# Fitting a minibinder to the strand edge of a DUF1573 protein

The surface covered by this binder runs along the edge of a β-strand and onto a hydrophobic patch of isoleucine, valine, methionine and proline, with charged side chains nearby. It belongs to a DUF1573 domain-containing protein from Bacteroidota.

Target sequence: MKNWIWLMMLLFFMTSCGNSGTKKMSTDLVNNPSSAETSASDSPQIKFEKTEHDFGRIIQGERVTYQFKFTNTGQSDLLISKVSTSCGCTVGKYPKSTIAPGKSDYVETSFDSGGRKGIQNKTITVLTNTQPNITTLRIKAEIVMPENN

Starting minibinder, 63 residues: DIYLRRRRIPGGYRIRYYYDDEDGGRVYRDFIYNPRYRRYYLEVLRELPEWRRFQRRMRRLLQ

Predicted structure:
């Protein structure tokens, strides 16, 4: 129990990439105090309502699409520079222009189940002008097909 | 809101449906329906969380 302080220190270190980059980051040897004009909260932030969608069972040949809603919860314009998938499945529509602070939009993901069977687990990578700059979305489905009736 | 549409095509029907989920996302499903497998499609579709909201319309569309 008495070394919980050490665990808290480890937590700080492990969350350094996810740490908000608060106003104190610059005091801890941040190489570039040049961002002193802008507070750490002047950056864009992307927040998805959820990062995983399970379609459940889908029938082979079905095309399924989910639009992941996100919001720019930061203080400056958000840009999505790239959306890719791990297996080369179809990347749907996403905004190509900037999203102003407080505004919401969607990242669309589509999956065509033709010629496939069984459990599917697809990773979508969203690259943004944020810290961290990568957000991972996931879709899941189980492809079933008609058998002999 | 739920949007549900059937369109005749060569060899069957195209079924499209679209709705907003409770988490603020949007679901779009689009498939080519073969009436030969109607019973099978209904068994799978009954597993959808939204089935209660549109089952009567879907059953009619798949008859």
């Amino acid at each position: 129990m008495k070394n919980w302080i050490w665990l808290m220190m480890l937590l700080f270190f492990m969350t350094s990439c996810g740490n908000s980059g608060t106003k104190k980051m610059s005091t801890d040897l941040v190489n570039n105090p040049s961002s002193a004009e802008t507070s750490a909260s002047d950056s864009p932030q992307i927040k998805f309502e959820k990062t995983e969608h399970d379609f459940g069972r889908i029938i082979q040949g079905e095309r399924v699409t989910y639009q992941f809603k996100f919001t720019n919860t930061g203080q400056s314009d958000l840009l999505i520079s790239k959306v890719s998938t791990s297996c080369g499945c179809t990347v749907g529509k996403y905004p190509k222009s900037t999203i102003a602070p407080g505004k919401s939009d969607y990242v669309e993901t589509s999956f065509d189940s033709g010629g496939r069977k069984g459990i599917q687990n697809k990773t979508i990578t969203v690259l943004t002008n944020t810290q961290p700059n990568i957000t991972t979305l996931r879709i899941k489905a189980e492809i079933v097909m008609p058998e002999n009736n | 809101d739920i949007y549900l549409r059937r369109r005749r095509i060569p060899g069957g029907y195209r079924i499209r449906y679209y709705y907003d989920d409770e988490d603020g996302g949007r679901v779009y499903r689009d498939f080519i329906y073969n009436p030969r497998y109607r019973r099978y499609y209904l068994e799978v579709l009954r597993e959808l969380p939204e089935w209660r909201r549109f089952q009567r319309r879907m059953r009619r569309l798949l008859q």

All structures and substitution effects described here were computed, and none was measured.

In the starting model, the binder's third strand paired with the target: Arg26, Tyr28 and Asp30 made backbone hydrogen bonds to target Gln67, Thr65 and Arg63, respectively. Binder Asp21 and Asp23 formed salt bridges with target Lys50, as did binder Arg29 with target Glu62. The binder's first helix covered target Arg57, Ile59 and Val144 through Pro146. Each trial altered the best design so far, called the parent.

## Trial 1: Gly25→Leu + Arg26→Met

With Gly25→Leu + Arg26→Met, the binder was predicted to bind more weakly. In the parent's third strand, Gly25 grazed target Tyr66 and Gln67, while Arg26 lay against Gln67 and Tyr106. Leucine may have crowded this spot, but the variant could not be placed reliably.

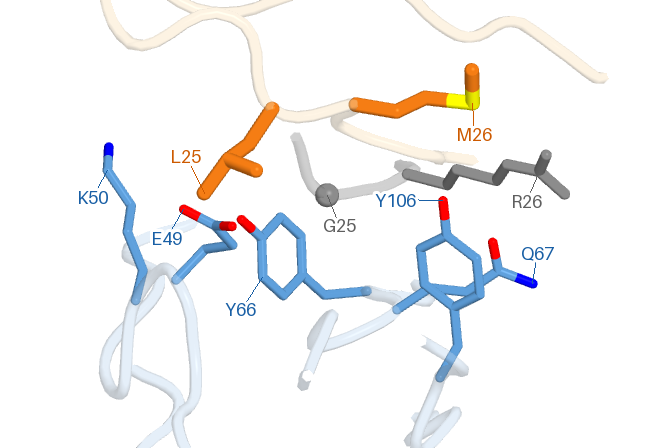
Gly25→Leu + Arg26→Met near target Tyr66, Gln67 and Tyr106, with old side chains gray, new ones orange and target residues blue. Dashes in these pictures mark polar contacts in a single prediction; the text counts only contacts that most of the models share.

## Trial 2: Asp21→His + Asp23→Trp

Asp21→His + Asp23→Trp weakened the modelled interaction. Both aspartates, in the second strand and the following loop, had paired with target Lys50, and Asp21 also hydrogen-bonded to target Tyr66. Losing the negative charge beside the lysine was a plausible cause, though the new contacts were uncertain.

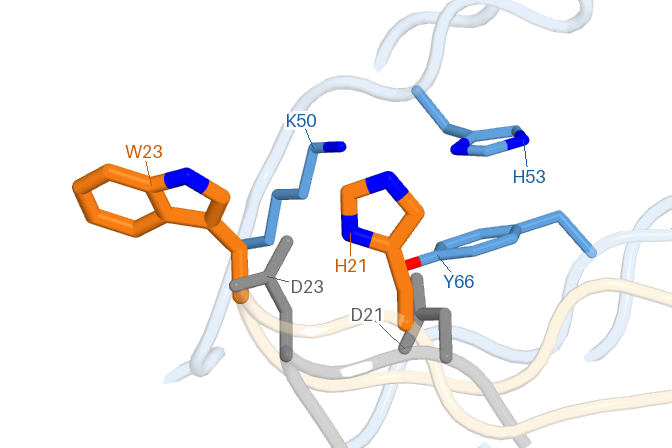
Asp21→His + Asp23→Trp beside target Lys50, His53 and Tyr66.

## Trial 3: Arg29→Gln

Arg29→Gln alone made predicted binding weaker. This third-strand arginine had bridged to target Glu62 and rested on Val64. No dependable pose emerged, but neutral glutamine cannot form a salt bridge, suggesting that the charge mattered.

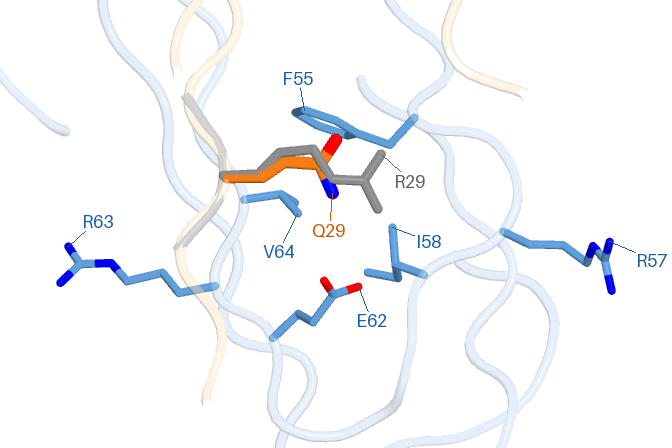
Arg29→Gln with target Phe55, Glu62 and Val64.

## Trial 4: Arg26→Thr + Tyr40→Met

Arg26→Thr + Tyr40→Met left predicted binding about the same, so the parent stayed. Threonine kept the backbone bond to target Gln67 and added a hydrogen bond to it, but lost Tyr106. In the first helix, methionine gave up target Val144 and the bond to Met145's backbone while reaching Ile59. The gains and losses may have cancelled.

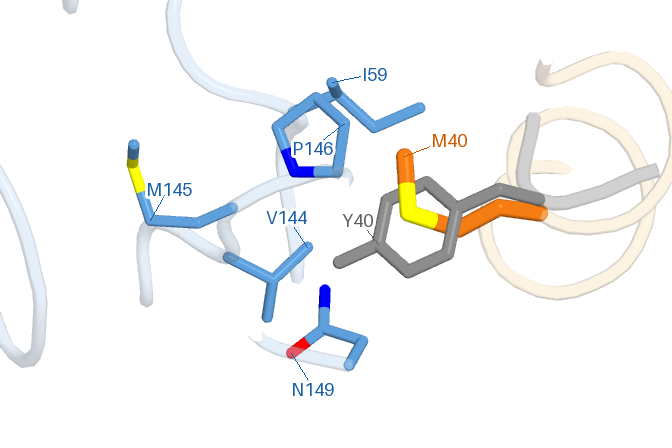
Tyr40→Met among target Ile59, Val144, Met145 and Pro146.

## Trial 5: Tyr17→Arg + Arg26→Tyr

The modelled interaction got much weaker with Tyr17→Arg + Arg26→Tyr. Second-strand Tyr17 had no lasting target contact, whereas Arg26 had met target Gln67 and Tyr106. Without a reliable pose, a disturbed binder fold could not be distinguished from a poorly fitting ring at position 26.

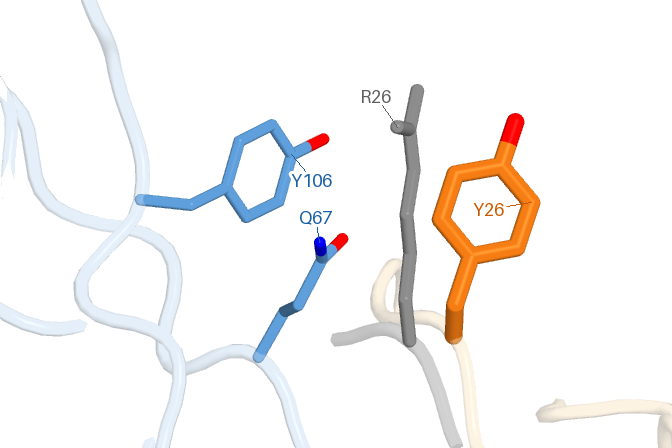
Arg26→Tyr next to target Gln67 and Tyr106.

## Trial 6: Arg29→Met

The Arg29→Met variant was predicted to bind more weakly, and its placement was uncertain. Methionine is long and flexible like arginine but offers target Glu62 no charge, so a greasy chain alone was apparently insufficient.

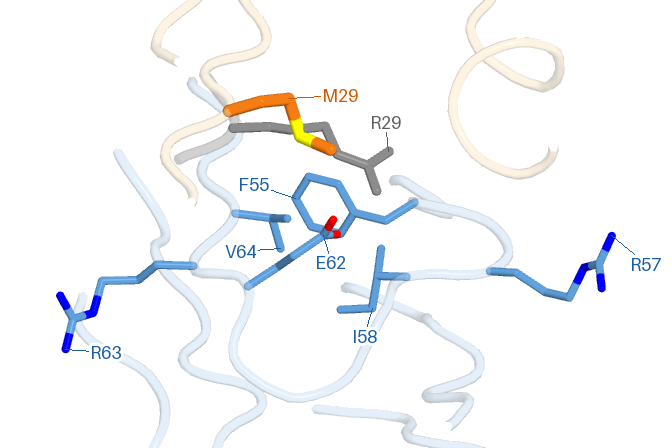
Arg29→Met near target Glu62 and Val64.

## Trial 7: Arg26→Tyr + Arg29→Phe

Predicted binding fell sharply with Arg26→Tyr + Arg29→Phe. Rings replaced the flexible third-strand side chains that had met target Gln67 and Glu62. Where they settled was unclear, but phenylalanine could not have preserved the Glu62 salt bridge, which probably contributed.

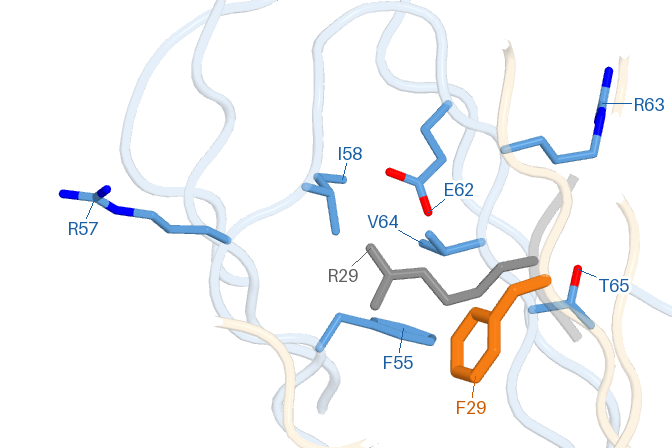
Arg29→Phe, overlaid on the parent's pose, near target Glu62 and Val64.

## Trial 8: Arg26→Met + Arg29→Asn

Arg26→Met + Arg29→Asn made the modelled interaction far weaker and left the pose unresolved. Short, neutral asparagine seemed a poor replacement for the arginine that had reached target Glu62, although the change beside target Gln67 could have added to the loss.

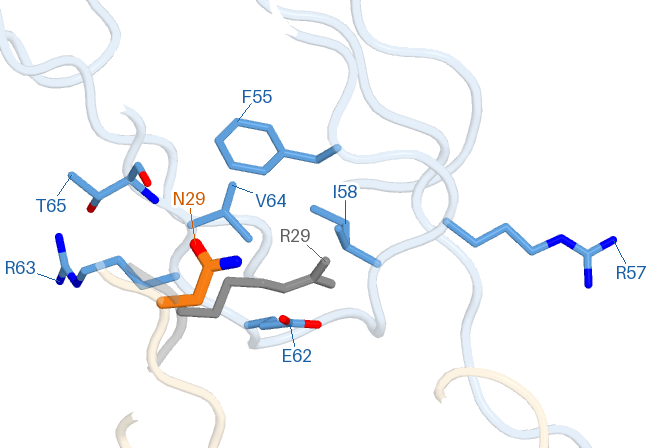
Arg29→Asn, superimposed on the parent's pose, with target Glu62 and Val64.

## Trial 9: Asp23→Pro + Arg29→Glu

A binder carrying Asp23→Pro + Arg29→Glu was predicted to bind much more weakly. Proline removed a loop charge that had paired with target Lys50, and glutamate reversed the charge facing target Glu62. Repulsion was a reasonable explanation, with no trustworthy pose to confirm it.

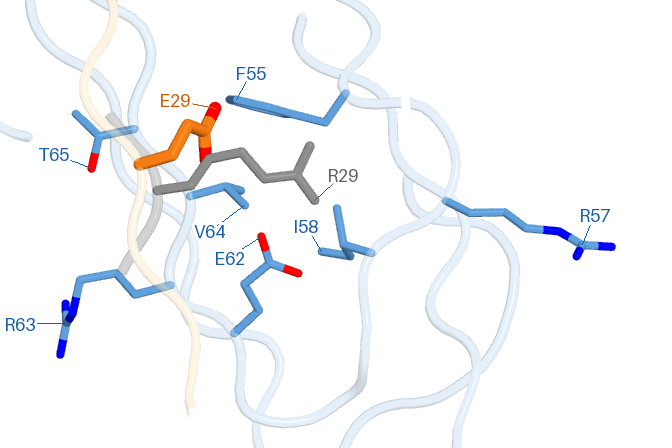
Arg29→Glu, placed on the parent's pose, near target Arg57 and Glu62.

## Trial 10: Arg26→Gln + Asp30→Glu

After Arg26→Gln + Asp30→Glu, predicted binding was essentially unchanged, and the parent was retained. The backbone bonds to target Gln67 and Arg63 survived, and glutamine still leaned on Gln67 and Tyr106. Strand pairing uses main-chain atoms, which may explain why these polar replacements were tolerated.

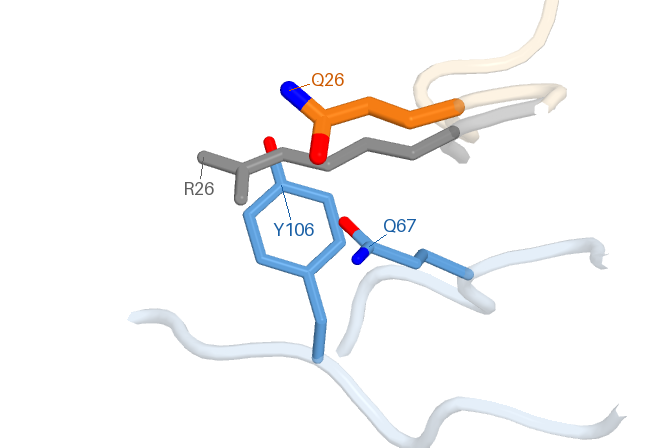
Arg26→Gln by target Gln67 and Tyr106, with the parent overlaid on the new pose.

## Trial 11: Arg5→Glu + Tyr40→Phe

With Arg5→Glu + Tyr40→Phe, the binder was predicted to bind more tightly and became the new parent. Lacking tyrosine's hydroxyl, Phe40 lost the hydrogen bond to target Met145's backbone, but it stayed against Val144, Met145 and Pro146 and added Ile59. Binder Arg29 also gained a bond to target Phe55's backbone.

A nonpolar ring plausibly suited this hydrophobic patch. First-strand position 5 had no steady target contact before or after, yet an indirect contribution could not be excluded.

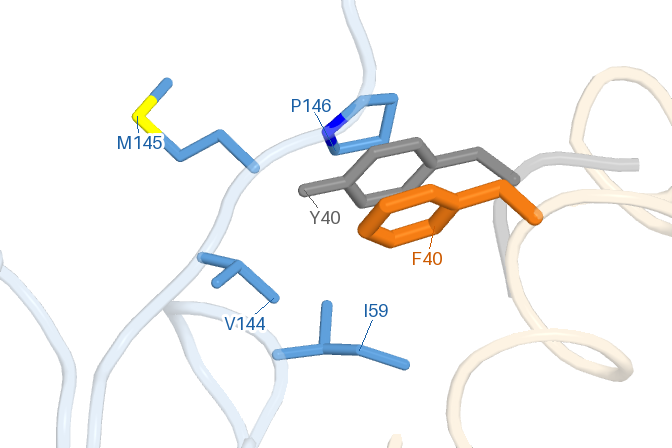
Tyr40→Phe with target Ile59, Val144, Met145 and Pro146.

## Trial 12: Arg29→Tyr + Tyr41→Phe

Arg29→Tyr + Tyr41→Phe gave a weaker modelled interaction. In this parent, Arg29 bonded to the backbones of target Phe55 and Arg57, touched Ile58 and Val64, and paired with Glu62. Tyrosine merely rested against Phe55 and Val64. Helix position 41 kept its contact with target Ile59, making position 29 the likelier cause.

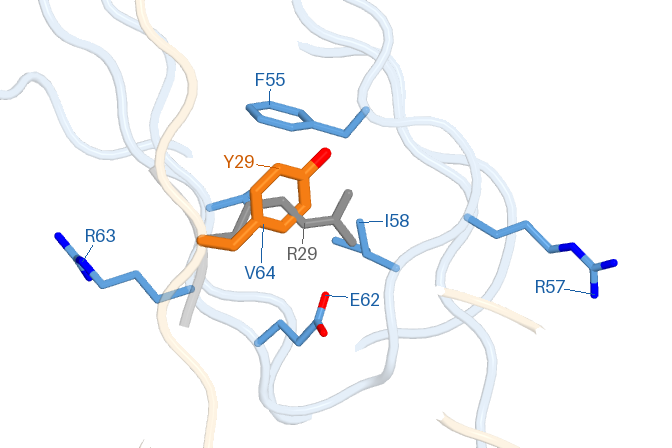
Arg29→Tyr amid target Phe55, Arg57, Glu62 and Val64.

## Trial 13: Asp21→Ile + Arg26→Lys

The pair Asp21→Ile + Arg26→Lys greatly weakened predicted binding, and no clear docking emerged. Lysine preserved the charge at position 26, while isoleucine could reproduce neither Asp21's salt bridge to target Lys50 nor its hydrogen bond to Tyr66. That pointed to position 21 without isolating it.

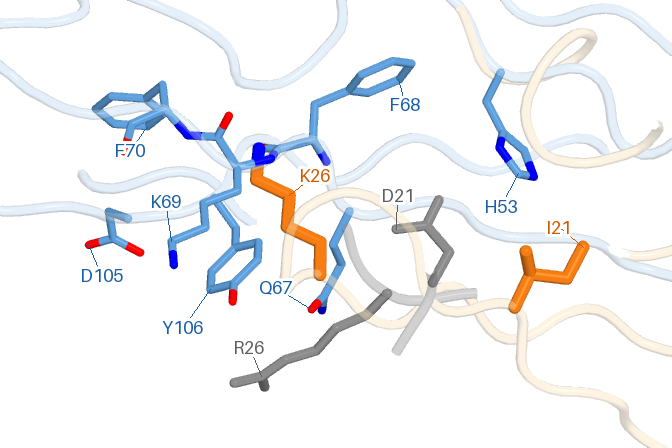
Asp21→Ile + Arg26→Lys, overlaid on the parent's pose, near target His53, Gln67 and Tyr106.

## Trial 14: Val27→Ser + Tyr28→Asn

The modelled interaction got weaker with Val27→Ser + Tyr28→Asn. Serine retained target Tyr66 but lost Phe55, and asparagine kept the backbone bond to target Thr65 but lost Gln67. These smaller polar residues probably covered less surface, and both favor a β-strand less than those they replaced.

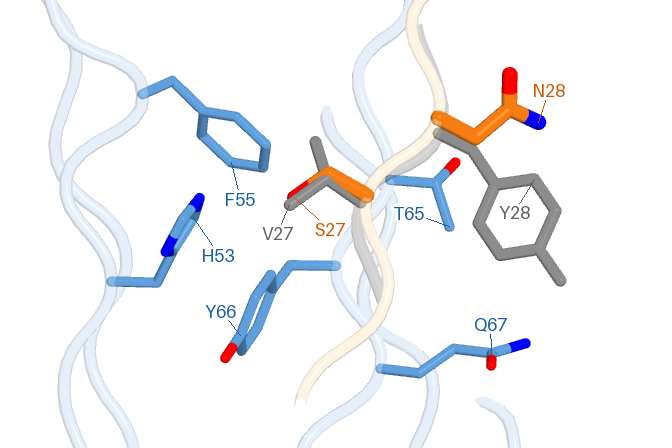
Val27→Ser + Tyr28→Asn along target Phe55, Thr65, Tyr66 and Gln67.

## Trial 15: Arg29→Tyr

On its own, Arg29→Tyr lowered predicted affinity. Tyrosine touched target Phe55 and Val64 and this time kept a hydrogen bond to Phe55's backbone, but the links to Arg57, Ile58 and Glu62 disappeared. Packing and a hydrogen bond apparently could not replace arginine's charged network.

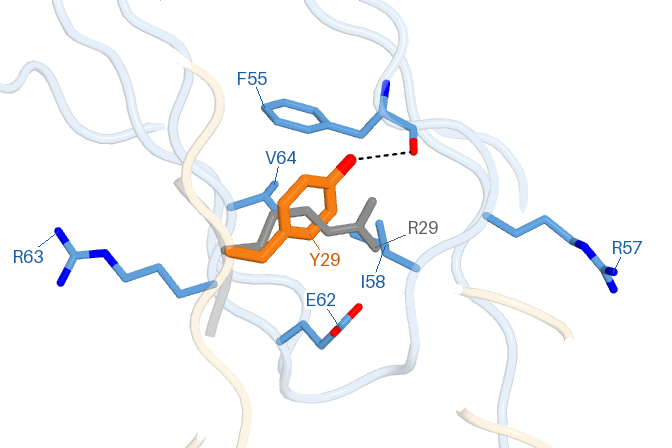
Arg29→Tyr beside target Phe55, Ile58, Glu62 and Val64.

## Trial 16: Leu48→Arg

Leu48→Arg made the modelled interaction much stronger and was carried forward. In the loop after the first helix, leucine had made no persistent target contact, whereas arginine formed a salt bridge with target Glu62. Binder Arg29 lost its bond to target Arg57's backbone and its contact with Val64, but the added charge pairing seemed to outweigh those losses.

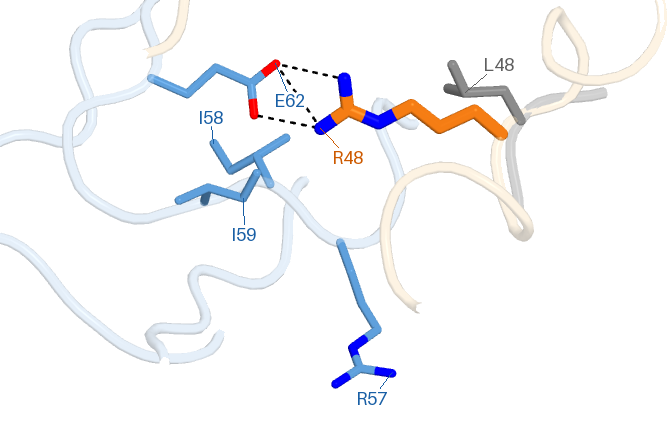
Leu48→Arg with target Arg57, Ile59 and Glu62.

## Trial 17: Gly25→Val + Phe31→Lys

The Gly25→Val + Phe31→Lys variant was predicted to bind far more weakly. Valine pressed on target Tyr66 and Gln67, which glycine had only brushed. Farther along the strand, lysine kept phenylalanine's contacts with target Ile59 and Glu62 and added a bond to Gln60's backbone.

Although binder Arg29 regained target Val64, binder Arg26 lost its backbone bond and packing with Gln67, and binder Asp21 no longer lay against Tyr66. Extra bulk at position 25 may have pried this end of the strand pairing open.

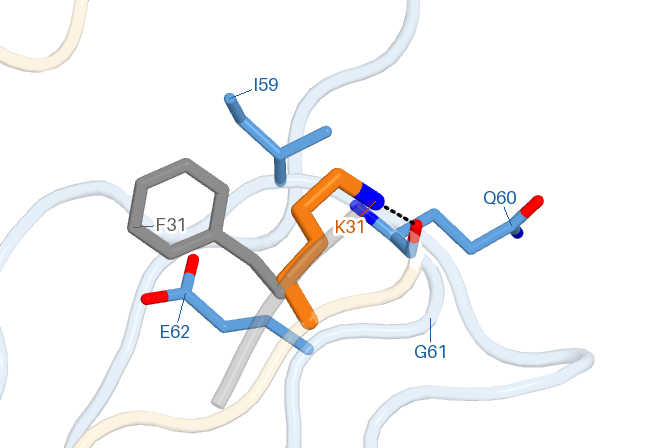
Phe31→Lys near target Ile59, Gln60 and Glu62.

## Trial 18: Asp23→Ser + Phe40→Arg

Asp23→Ser + Phe40→Arg made little difference to predicted binding and was not kept. Serine traded the salt bridge with target Lys50 for a hydrogen bond to Tyr66. Arginine held target Val144 and Pro146 and bonded to Met145's backbone, but left Ile59 and approached the like-charged Arg57. Binder Tyr37 and Tyr41 picked up target Glu147 and Pro146, respectively, while binder Phe31 lost Ile59. These exchanges seemingly balanced out.

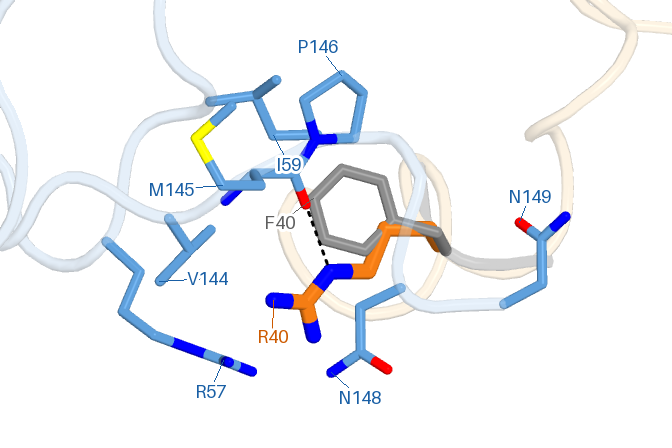
Phe40→Arg among target Arg57, Ile59, Met145 and Pro146.

## Trial 19: Leu4→Val + Trp51→Phe

With Leu4→Val + Trp51→Phe, the binder was predicted to bind more tightly, and both substitutions were kept. Neither site, in the first strand and second helix respectively, steadily touched the target before or after, and binder Val27 lost target Phe55. The contacts did not explain the gain.

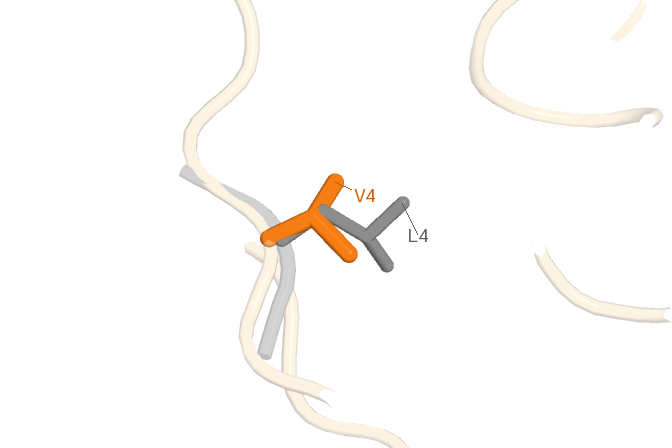
Leu4→Val, with no target residue close enough to draw.

## What this target wants from a binder

The best design combined Leu4→Val + Arg5→Glu + Tyr40→Phe + Leu48→Arg + Trp51→Phe. It was predicted to bind much more tightly than the starting design, with a confidently modelled interface.

Final sequence: DIYVERRRIPGGYRIRYYYDDEDGGRVYRDFIYNPRYRRFYLEVLRERPEFRRFQRRMRRLLQ

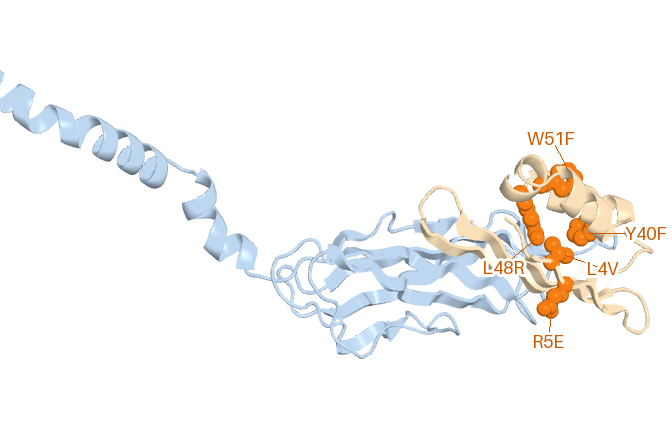
The final complex, with the target pale blue, the binder pale orange and side chains that differ from the start as orange spheres.

The predictions favored positive charge around target Glu62 most clearly. Every variant that replaced binder Arg29 fared worse, whether with a polar, aliphatic, aromatic or acidic residue, and adding Arg48 alone brought a large gain.

They also favored intact backbone pairing from binder positions 26, 28 and 30 to target Gln67, Thr65 and Arg63. Threonine or glutamine was tolerated at 26, and glutamate at 30. Paired substitutions argued, less conclusively, for keeping Gly25 small and retaining the hydrophobic or aromatic side chains of Val27, Tyr28 and Phe31. Near target Lys50, an acid at binder position 21 appeared preferable, while position 23 accepted serine.

Over target Ile59 and Val144 through Pro146, the favored design laid down Tyr37, Phe40, Tyr41 and Val44, although position 40 also accommodated long methionine and arginine side chains in paired trials. The changes the predictions most discouraged were removing Arg29, stripping the charge from Asp21 and crowding the strand at Gly25.